The target was guanosine-3',5'-bis(diphosphate) 3'-pyrophosphohydrolase / GTP pyrophosphokinase, (p)ppGpp synthetase II, from Alphaproteobacteria.

Target sequence: MTHHDTLRRITEAFDFAAKVHSGQTRKGHAAEPYVNHVADVAARLARSPHATETTVIAAILHDTVEDTDHSIEEIAARFGAEVAAYVAEVTDDSTLDRAEQRRRQVEDAAHKSDGAKRIKLADKASNLTALAESPPHFWDIGRKRDYLAWARAVAEGLRGVDPVLERDFDEAAQRAEKALGL

Starting minibinder sequence: SVLEEFIKILKKIPKDSENLYIEARNLLIKFMKEYAKAVAEYKDKPEYKEKLEEYLDDLKEFASAIEKIYFS

Predicted structure:
């Protein structure tokens, strides 16, 4: 596979994600298009010296199954098995309620592949940055603080994989902590 | 335009860079991020679908420019 094919695949992944998330918005006060989150996660991941084509593509696609009618099998057919495996690792089980999904993210974090851990660090950093800058307007302060605590609990299982992405997460968490009066 | 600005930056990247692929990838991701911010300005406007389509077309043109400059 040439570098030409690699850049083409990244472009195709973003085109797919942008179309999948068309009309979807973030829950924050600004109600930003969801594609902003996707681009932010990819940009954060790309700061790592360990970023690969497949982890970047998976970061772009990381929410294309959970929030849509698309499947892991479709991701595998379009983007390959390695990409699909990363996306599967970061997709919650939709048959579980939200509380159980969040509990499972904490319990399972340490057992994820290194690529999935890197994607999750970037995803949580993006979400905490949004929590600090454009929080969900219907969340009370207690709910926001609970989210920060949960994100930190997940990140503890991700430690040791990538100092660059861990620092980015810590900076995002510190900004959220300050914004929440902690 | 965002596309014109990034094509100017692209032309300044040395073709003999040892990390040409990594530089091109990172520039493509930066383009994605900057243009996604610009499209966000239309989130509640009737122009949103048109602007998203323009962004995706520009993305394809930018990817093609990378290919022509560095990998042809």
């Amino acid at each position: 596979m040439t570098h030409h094919d690699t850049l083409r695949r990244i472009t195709e992944a973003f085109d797919f994600a942008a179309k999948v998330h068309s009309g979807q918005t973030r829950k924050g006060h600004a109600a930003e298009p969801y594609v902003n989150h996707v681009a932010d996660v990819a940009a954060r991941l790309a700061r790592s010296p360990h970023a690969t084509e497949t982890t970047v593509i998976a970061a772009i696609l990381h929410d294309t199954v959970e929030d849509t009618d698309h499947s892991i099998e479709e991701i595998a057919a379009r983007f390959g098995a390695e990409v699909a495996a990363y996306v599967a690792e970061v997709t919650d089980d939709s048959t579980l309620d939200r509380a159980e999904q969040r509990r499972r993210q904490v319990e399972d974090a340490a057992h994820k592949s290194d690529g999935a851990k890197r994607i999750k660090l970037a995803d949580k950093a993006s979400n905490l940055t949004a929590l600090a800058e454009s929080p969900p307007h219907f969340w009370d302060i207690g709910r926001k603080r609970d989210y920060l605590a949960w994100a930190r609990a997940v990140a503890e299982g991700l430690r040791g994989v990538d100092p660059v992405l861990e620092r980015d997460f810590d900076e995002a968490a510190q900004r959220a902590e300050k914004a929440l009066g902690l | 335009s965002v596309l014109e600005e990034f094509i100017k930056i692209l032309k300044k990247i040395p073709k003999d860079s040892e990390n040409l692929y990594i530089e091109a990838r990172n520039l493509l991701i930066k383009f994605m991020k900057e243009y996604a911010k610009a499209v966000a300005e239309y989130k509640d406007k009737p122009e949103y679908k048109e602007k998203l389509e323009e962004y995706l077309d520009d993305l394809k043109e930018f990817a093609s420019a990378i290919e022509k400059i560095y990998f042809s």

All structures here were computed, and the effects on binding are predictions that have not been tested in the laboratory.

The first variant combined Ala24Leu and Ala40Lys in the binder's second helix and gave a predicted gain. Ala24 had only grazed target Leu7, whereas the longer leucine packed against it. Lys40 kept the alanine's contact with Pro33 in a target loop and also reached neighboring Glu32, forming a salt bridge. Binder Leu52 picked up a contact with target Ser22 as well. Either the added hydrophobic packing or the charge pairing could have helped, and both substitutions entered the running best.

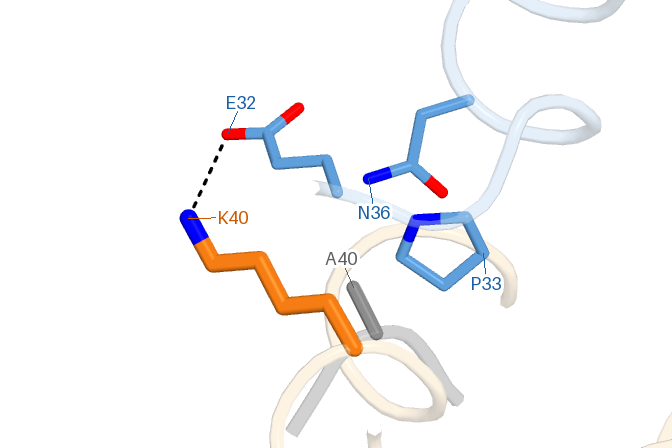
Ala40Lys is shown near target Glu32, Pro33 and Asn36, with the old side chain gray, the new one orange and target residues blue. Throughout, dashed lines are the polar contacts of just the one model drawn; the discussion ignores those that don't recur across predictions.

Arg25Val in the second helix, together with Glu67His in the third, produced a large predicted loss. Arg25 had lain against target Leu7 and Ile10 while hydrogen-bonding to the backbone of target Ala46 and Ala51, and Glu67 had rested on target His4. The variant could not be placed reliably on the target, so its contacts were unknown. Valine lacks arginine's reach and side-chain hydrogen bonds, which offered one possible explanation.

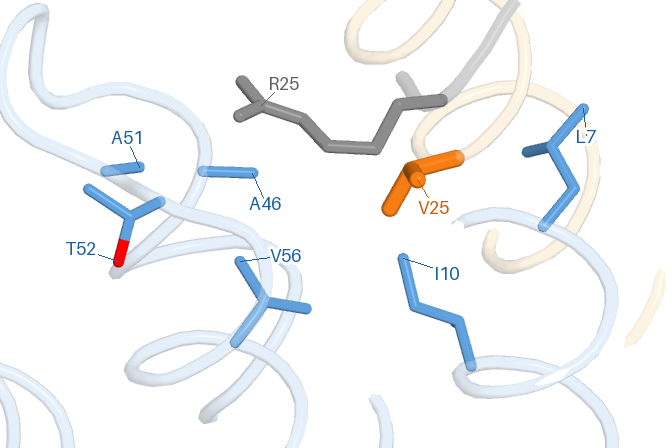
Arg25Val is shown with target Leu7, Ile10, Ala46 and Ala51.

Phe71Met, near the end of the binder's third helix, led to a predicted loss. The phenyl ring had packed against both His3 and His4 of the target, but methionine retained only His4. Farther away, binder Lys40 and Lys43 lost contact with target Pro33 and Ala31, respectively. A flexible chain probably covered the histidines less well than a broad, flat ring.

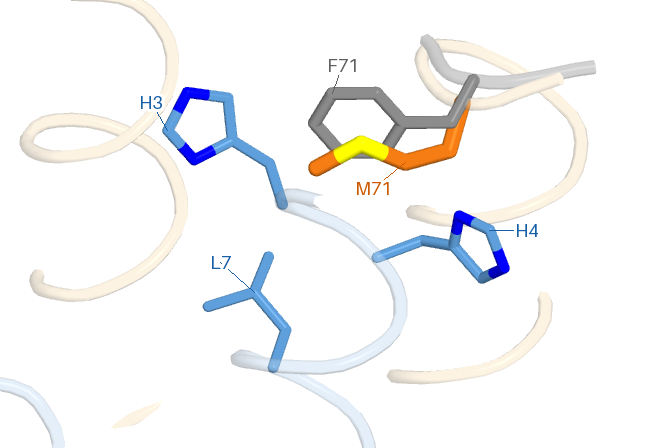
Phe71Met is shown with target His3, His4 and Leu7.

Pairing Lys43Arg with Leu56Ile brought a large predicted loss. In the binder loop, Arg43 still touched target Ala31 but lacked the lysine's hydrogen bond to the backbone of target Ala30. In the third helix, Ile56 kept the leucine's contacts with target Asp15 and Ala18 but exchanged Lys19 for Phe14. Binder Ala36 and Leu52 also lost packing against target Val35 and Ser22. Both substitutions preserved chemical class while changing shape, and either could have disturbed the fit.

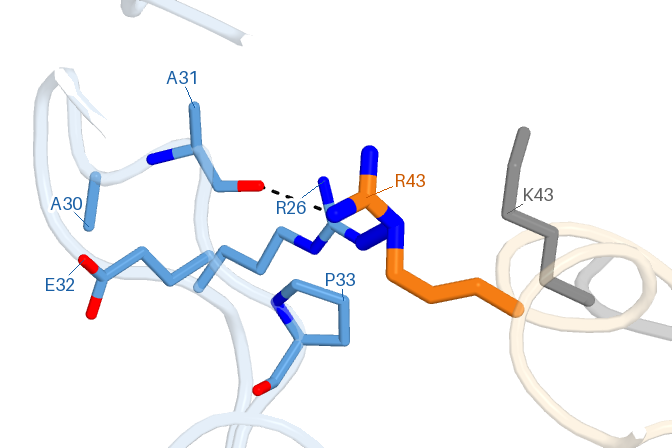
Lys43Arg is shown beside target Ala30, Ala31, Glu32 and Pro33.

A large predicted loss followed Tyr21Asn with Arg25Pro, both in the second helix. Tyr21 had covered target His3, Thr6 and Leu7, next to the surface occupied by Arg25. No dependable model of the complex emerged. Asparagine offers much less packing surface than tyrosine, and proline both removes the arginine's hydrogen-bonding group and tends to disrupt a helix, so each was a plausible cause.

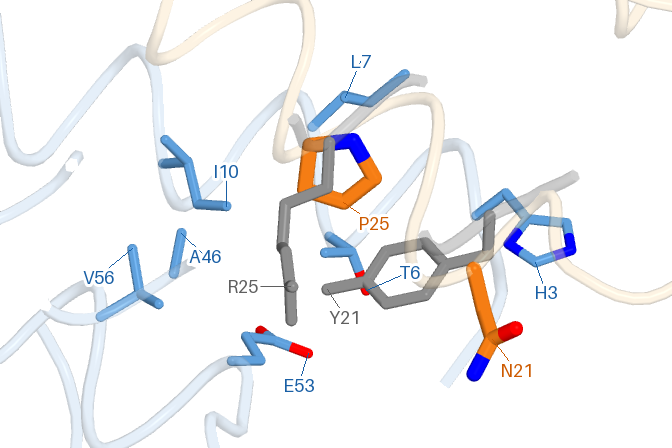
Tyr21Asn and Arg25Pro are shown with target His3, Thr6, Leu7, Ile10 and Ala46.

Lys60Leu alone, in the third helix, caused a large predicted loss. Lys60 had packed against target Asp15 and formed a salt bridge with it, despite sitting near the like charge of target Lys19. Leucine made only glancing contact with target Thr11, and binder Leu28 lost its packing on target Leu7. The attraction to Asp15 was apparently worth more than any relief from repulsion.

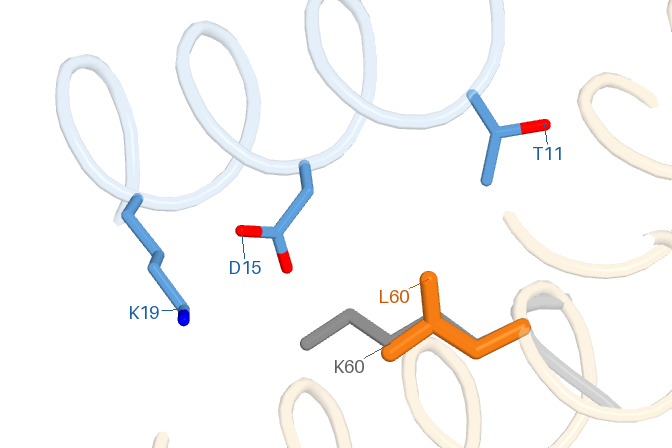
Lys60Leu is shown with target Thr11, Asp15 and Lys19.

With Phe71His, the predicted loss was large. Histidine packed against target His4 and hydrogen-bonded to it, but gave up the phenylalanine's contact with target His3. The wider interface rearranged too. Binder Tyr35 gained contacts with target Phe14, Ala18 and Val35, while binder Ile29 left target Ala42, Met32 left target Ile10, and Lys33 lost its salt bridge to target Asp40. As with methionine, losing the phenyl ring seemed to unsettle distant contacts, and a new hydrogen bond did not compensate.

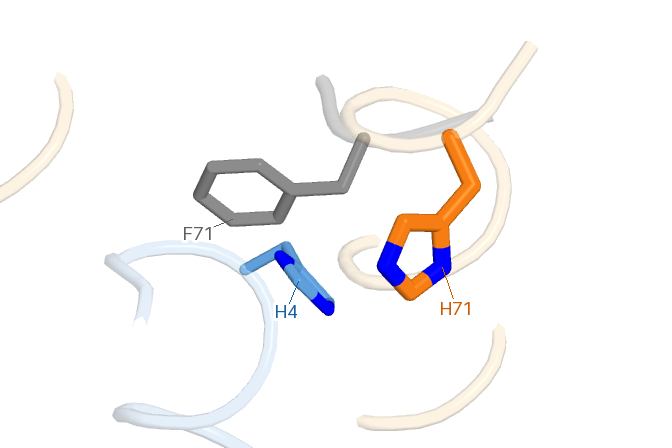
Phe71His is shown beside target His4, with the old binder superimposed on the new pose.

Met32Phe, in the second helix, resulted in a predicted loss. Methionine had packed against target Ile10 and Phe14, whereas phenylalanine touched Phe14 and Ala39. Around them, binder Ile29 gained contact with target Phe14 and binder Leu59 lost it. The site appeared to suit a hydrophobic chain that could bend toward Ile10 better than a rigid ring that reshuffled its neighbors.

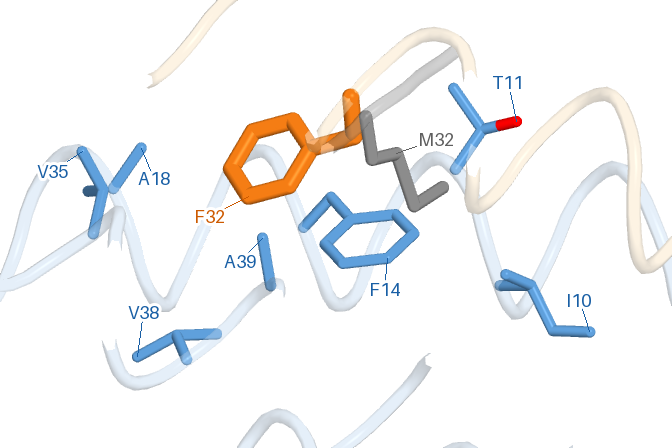
Met32Phe is shown with target Ile10, Phe14 and Ala39.

The combination of Leu24Phe and Ala36Ile yielded a large predicted loss. On the binder's second helix, Leu24 had contacted target Leu7, and Ala36 had sat against target Val35 and Asn36. The variant's position on the target was uncertain. Both replacements added bulk, and crowding was especially plausible at position 36, where a methyl group already reached the target, but the effects could not be separated.

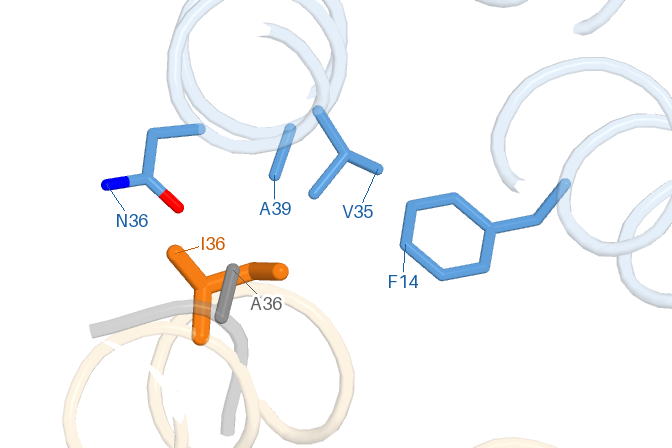
Ala36Ile is shown with target Phe14, Val35, Asn36 and Ala39.

Ala63Gln, in the third helix, delivered a predicted gain. Alanine had touched only target Thr11, while glutamine extended along the same target helix to pack against Leu7 and Arg8 as well. No new hydrogen bond appeared, so the benefit probably came from covering more of this partly polar surface. Gln63 was carried into the running best.

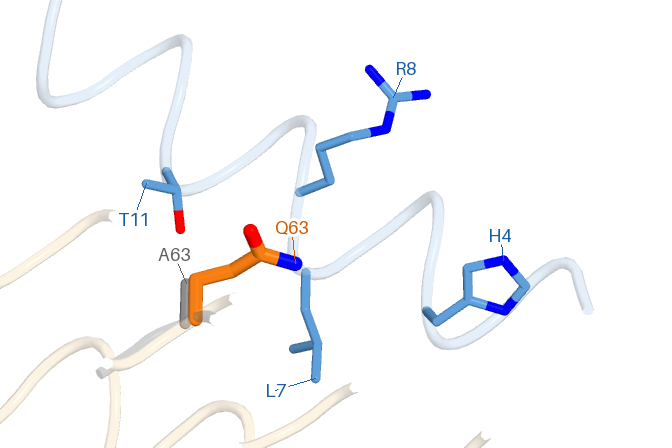
Ala63Gln is shown with target His4, Leu7, Arg8 and Thr11.

Leu24Ala with Arg25Tyr came out as a large predicted loss, without a trustworthy bound arrangement. Leu24 only brushed target Leu7 in the running best, while Arg25 packed on target Leu7 and Ile10 and hydrogen-bonded to the backbone of target Ala46. Since the starting design had accommodated Ala24, the tyrosine was the likelier culprit, perhaps because its rigid ring could not follow the arginine's path.

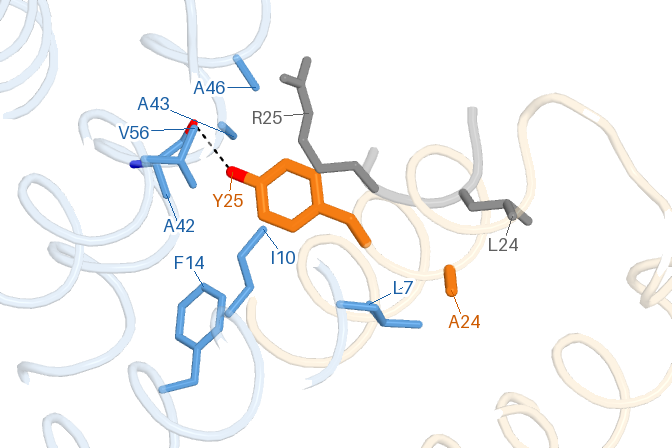
Leu24Ala and Arg25Tyr are shown with target Leu7, Ile10, Phe14 and Ala46.

Changing the third helix with Leu56His and Leu59Pro also incurred a large predicted loss. Leu56 had spanned target Phe14, Asp15, Ala18 and Lys19, and Leu59 had covered target Thr11 and Phe14. The modeled binding position was too uncertain to interpret. A polar ring and a helix-breaking proline may each have undermined the hydrophobic packing around target Phe14.

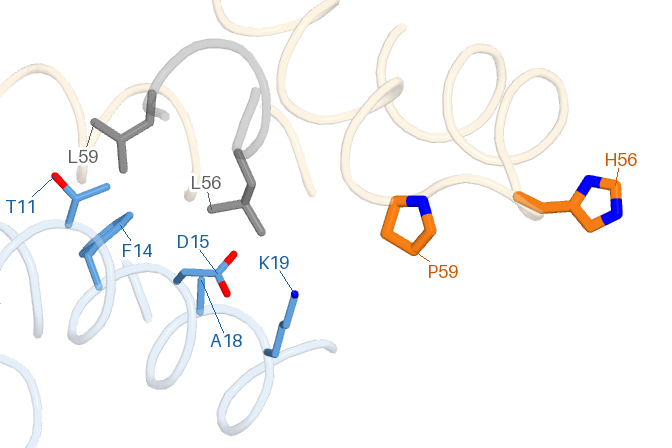
Leu56His and Leu59Pro are shown with target Thr11, Phe14, Asp15, Ala18 and Lys19, with the variant superimposed on the earlier design's pose.

For Lys40Phe with Phe71Met, the result was a large predicted loss and no reliable complex. In the running best, Lys40 packed on target Pro33, although its earlier salt bridge was no longer seen, and Phe71 covered target His3 and His4. Met71 had already been unfavorable alone in an earlier design. The larger loss here suggested that a bulky ring beside the target loop added a penalty.

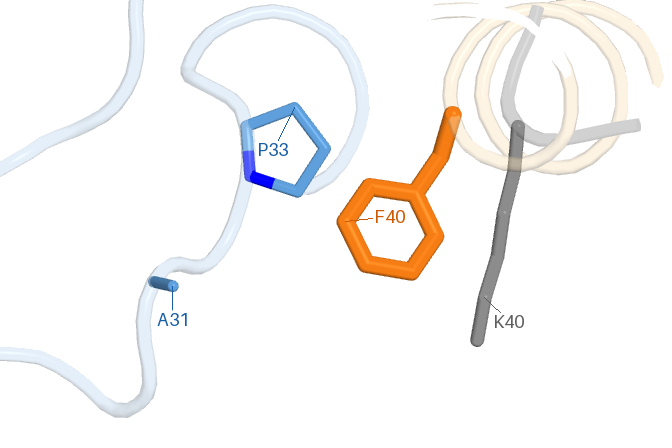
Lys40Phe is shown with target Ala31 and Pro33.

Met32Lys and Ala36Tyr, a turn apart on the second helix, together registered a large predicted loss. Their contacts could not be established with confidence. Lysine would have brought a charge to the hydrophobic site that Met32 occupied against target Ile10 and Phe14. Tyrosine, like isoleucine before it, might have overfilled the space that Ala36 occupied against target Val35 and Asn36.

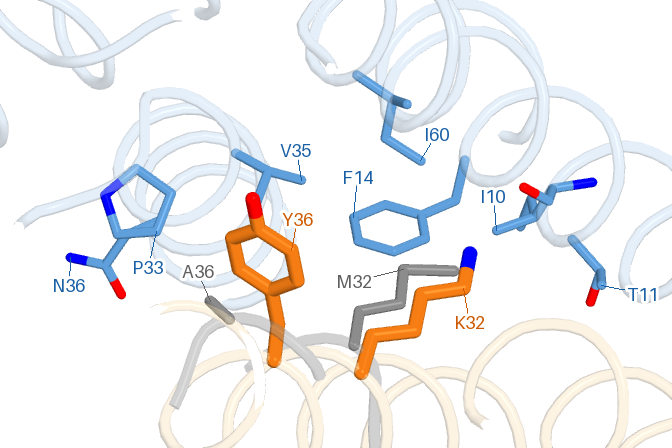
Met32Lys and Ala36Tyr are shown with target Ile10, Phe14, Val35 and Asn36, with the variant superimposed on the earlier design's pose.

Glu41Lys with Glu67Ser produced a predicted gain. Position 41, in the second helix, made no consistent target contact with either side chain. In the third helix, Ser67 retained the glutamate's packing against target His4 and added a hydrogen bond to it. Binder Lys43 also gained contact with target Glu32. The hydrogen bond was a plausible contributor, but an indirect effect of the charge reversal at position 41 could not be excluded. Both substitutions joined the running best.

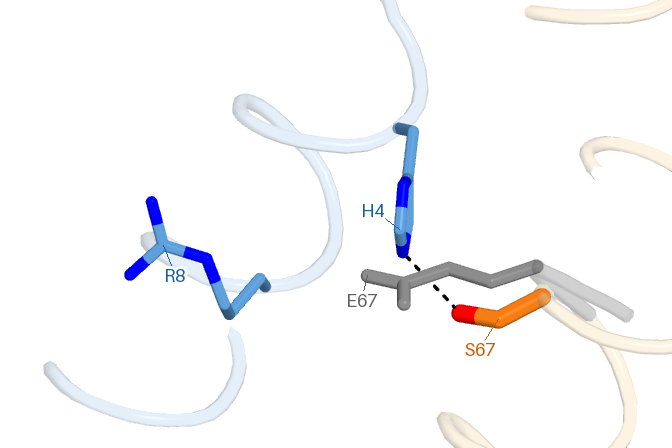
Glu67Ser is shown with target His4 and Arg8.

Arg25Met on its own gave a large predicted loss. Methionine preserved the packing against target Leu7 and Ile10 but could not reproduce the hydrogen bond to the backbone of target Ala46. Binder Lys43 regained a hydrogen bond to the backbone of target Ala30, which did not make up the difference. This comparison pointed to the arginine's charged, hydrogen-bonding tip as the important feature, consistent with the valine, proline and tyrosine variants.

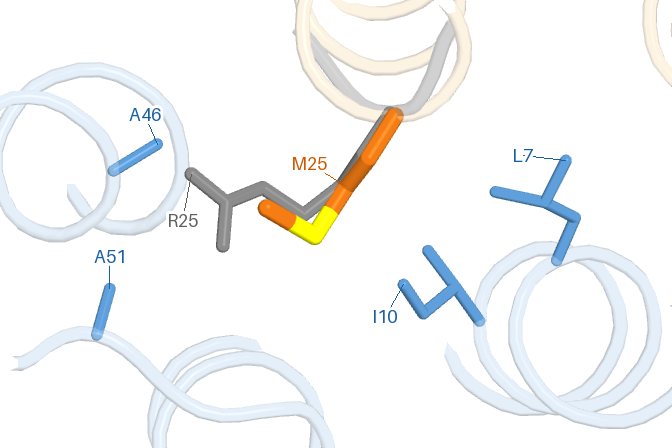
Arg25Met is shown with target Leu7, Ile10, Ala46 and Ala51.

Combining Arg25Met with Ile69Val likewise ended in a large predicted loss. Met25 again packed on target Leu7 and Ile10 without bonding to target Ala46. Position 69, in the third helix, had no lasting target contact before or after, although nearby Ser67 lost its packing on target His4. Arg25Met was probably enough to explain the result.

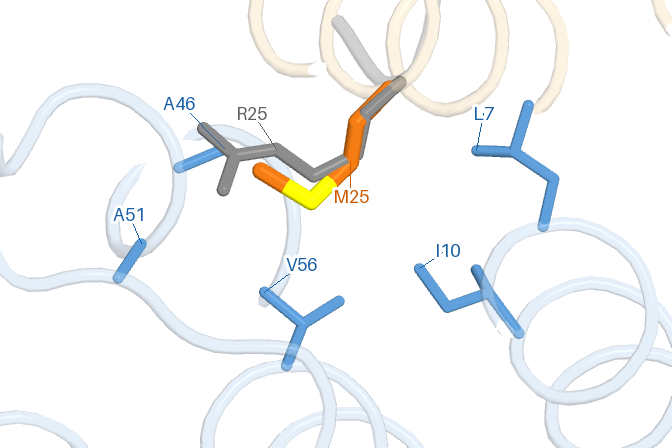
Arg25Met is shown with target Leu7, Ile10, Ala46, Ala51 and Val56.

The best design overall carried Ala24Leu, Ala40Lys, Glu41Lys, Ala63Gln and Glu67Ser. It showed a large predicted gain over the start, with a confidently modeled interface.

Final sequence: SVLEEFIKILKKIPKDSENLYIELRNLLIKFMKEYAKAVKKYKDKPEYKEKLEEYLDDLKEFQSAISKIYFS

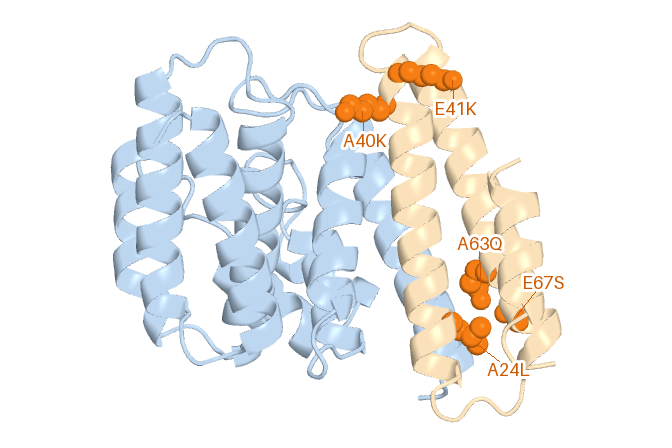
The final complex is shown with the target pale blue, the binder pale orange and the side chains that differ from the start as orange spheres.

The predictions favored a binder whose second and third helices covered target Leu7, Ile10 and Phe14 with well-fitted, largely hydrophobic side chains: Tyr21, Leu24, Leu28, Met32, Tyr55, Leu56 and Leu59. Single substitutions gave the clearest support for flexible Met32, the phenyl ring of Phe71 against target His3 and His4, and Gln63 along target Arg8 and Thr11. They also favored Arg25 for reaching the backbone of target Ala46, and positively charged Lys60 opposite target Asp15. Paired substitutions, which were less conclusive, supported a small Ala36, lysines at binder positions 40 and 43 beside the target loop, and a short hydrogen-bonding Ser67 at target His4. The models argued against exchanging Arg25 or Lys60 for hydrophobic residues and against replacing Phe71 or Met32. More tentatively, they disfavored extra bulk at position 36, charge within the hydrophobic patch, and proline in either binding helix.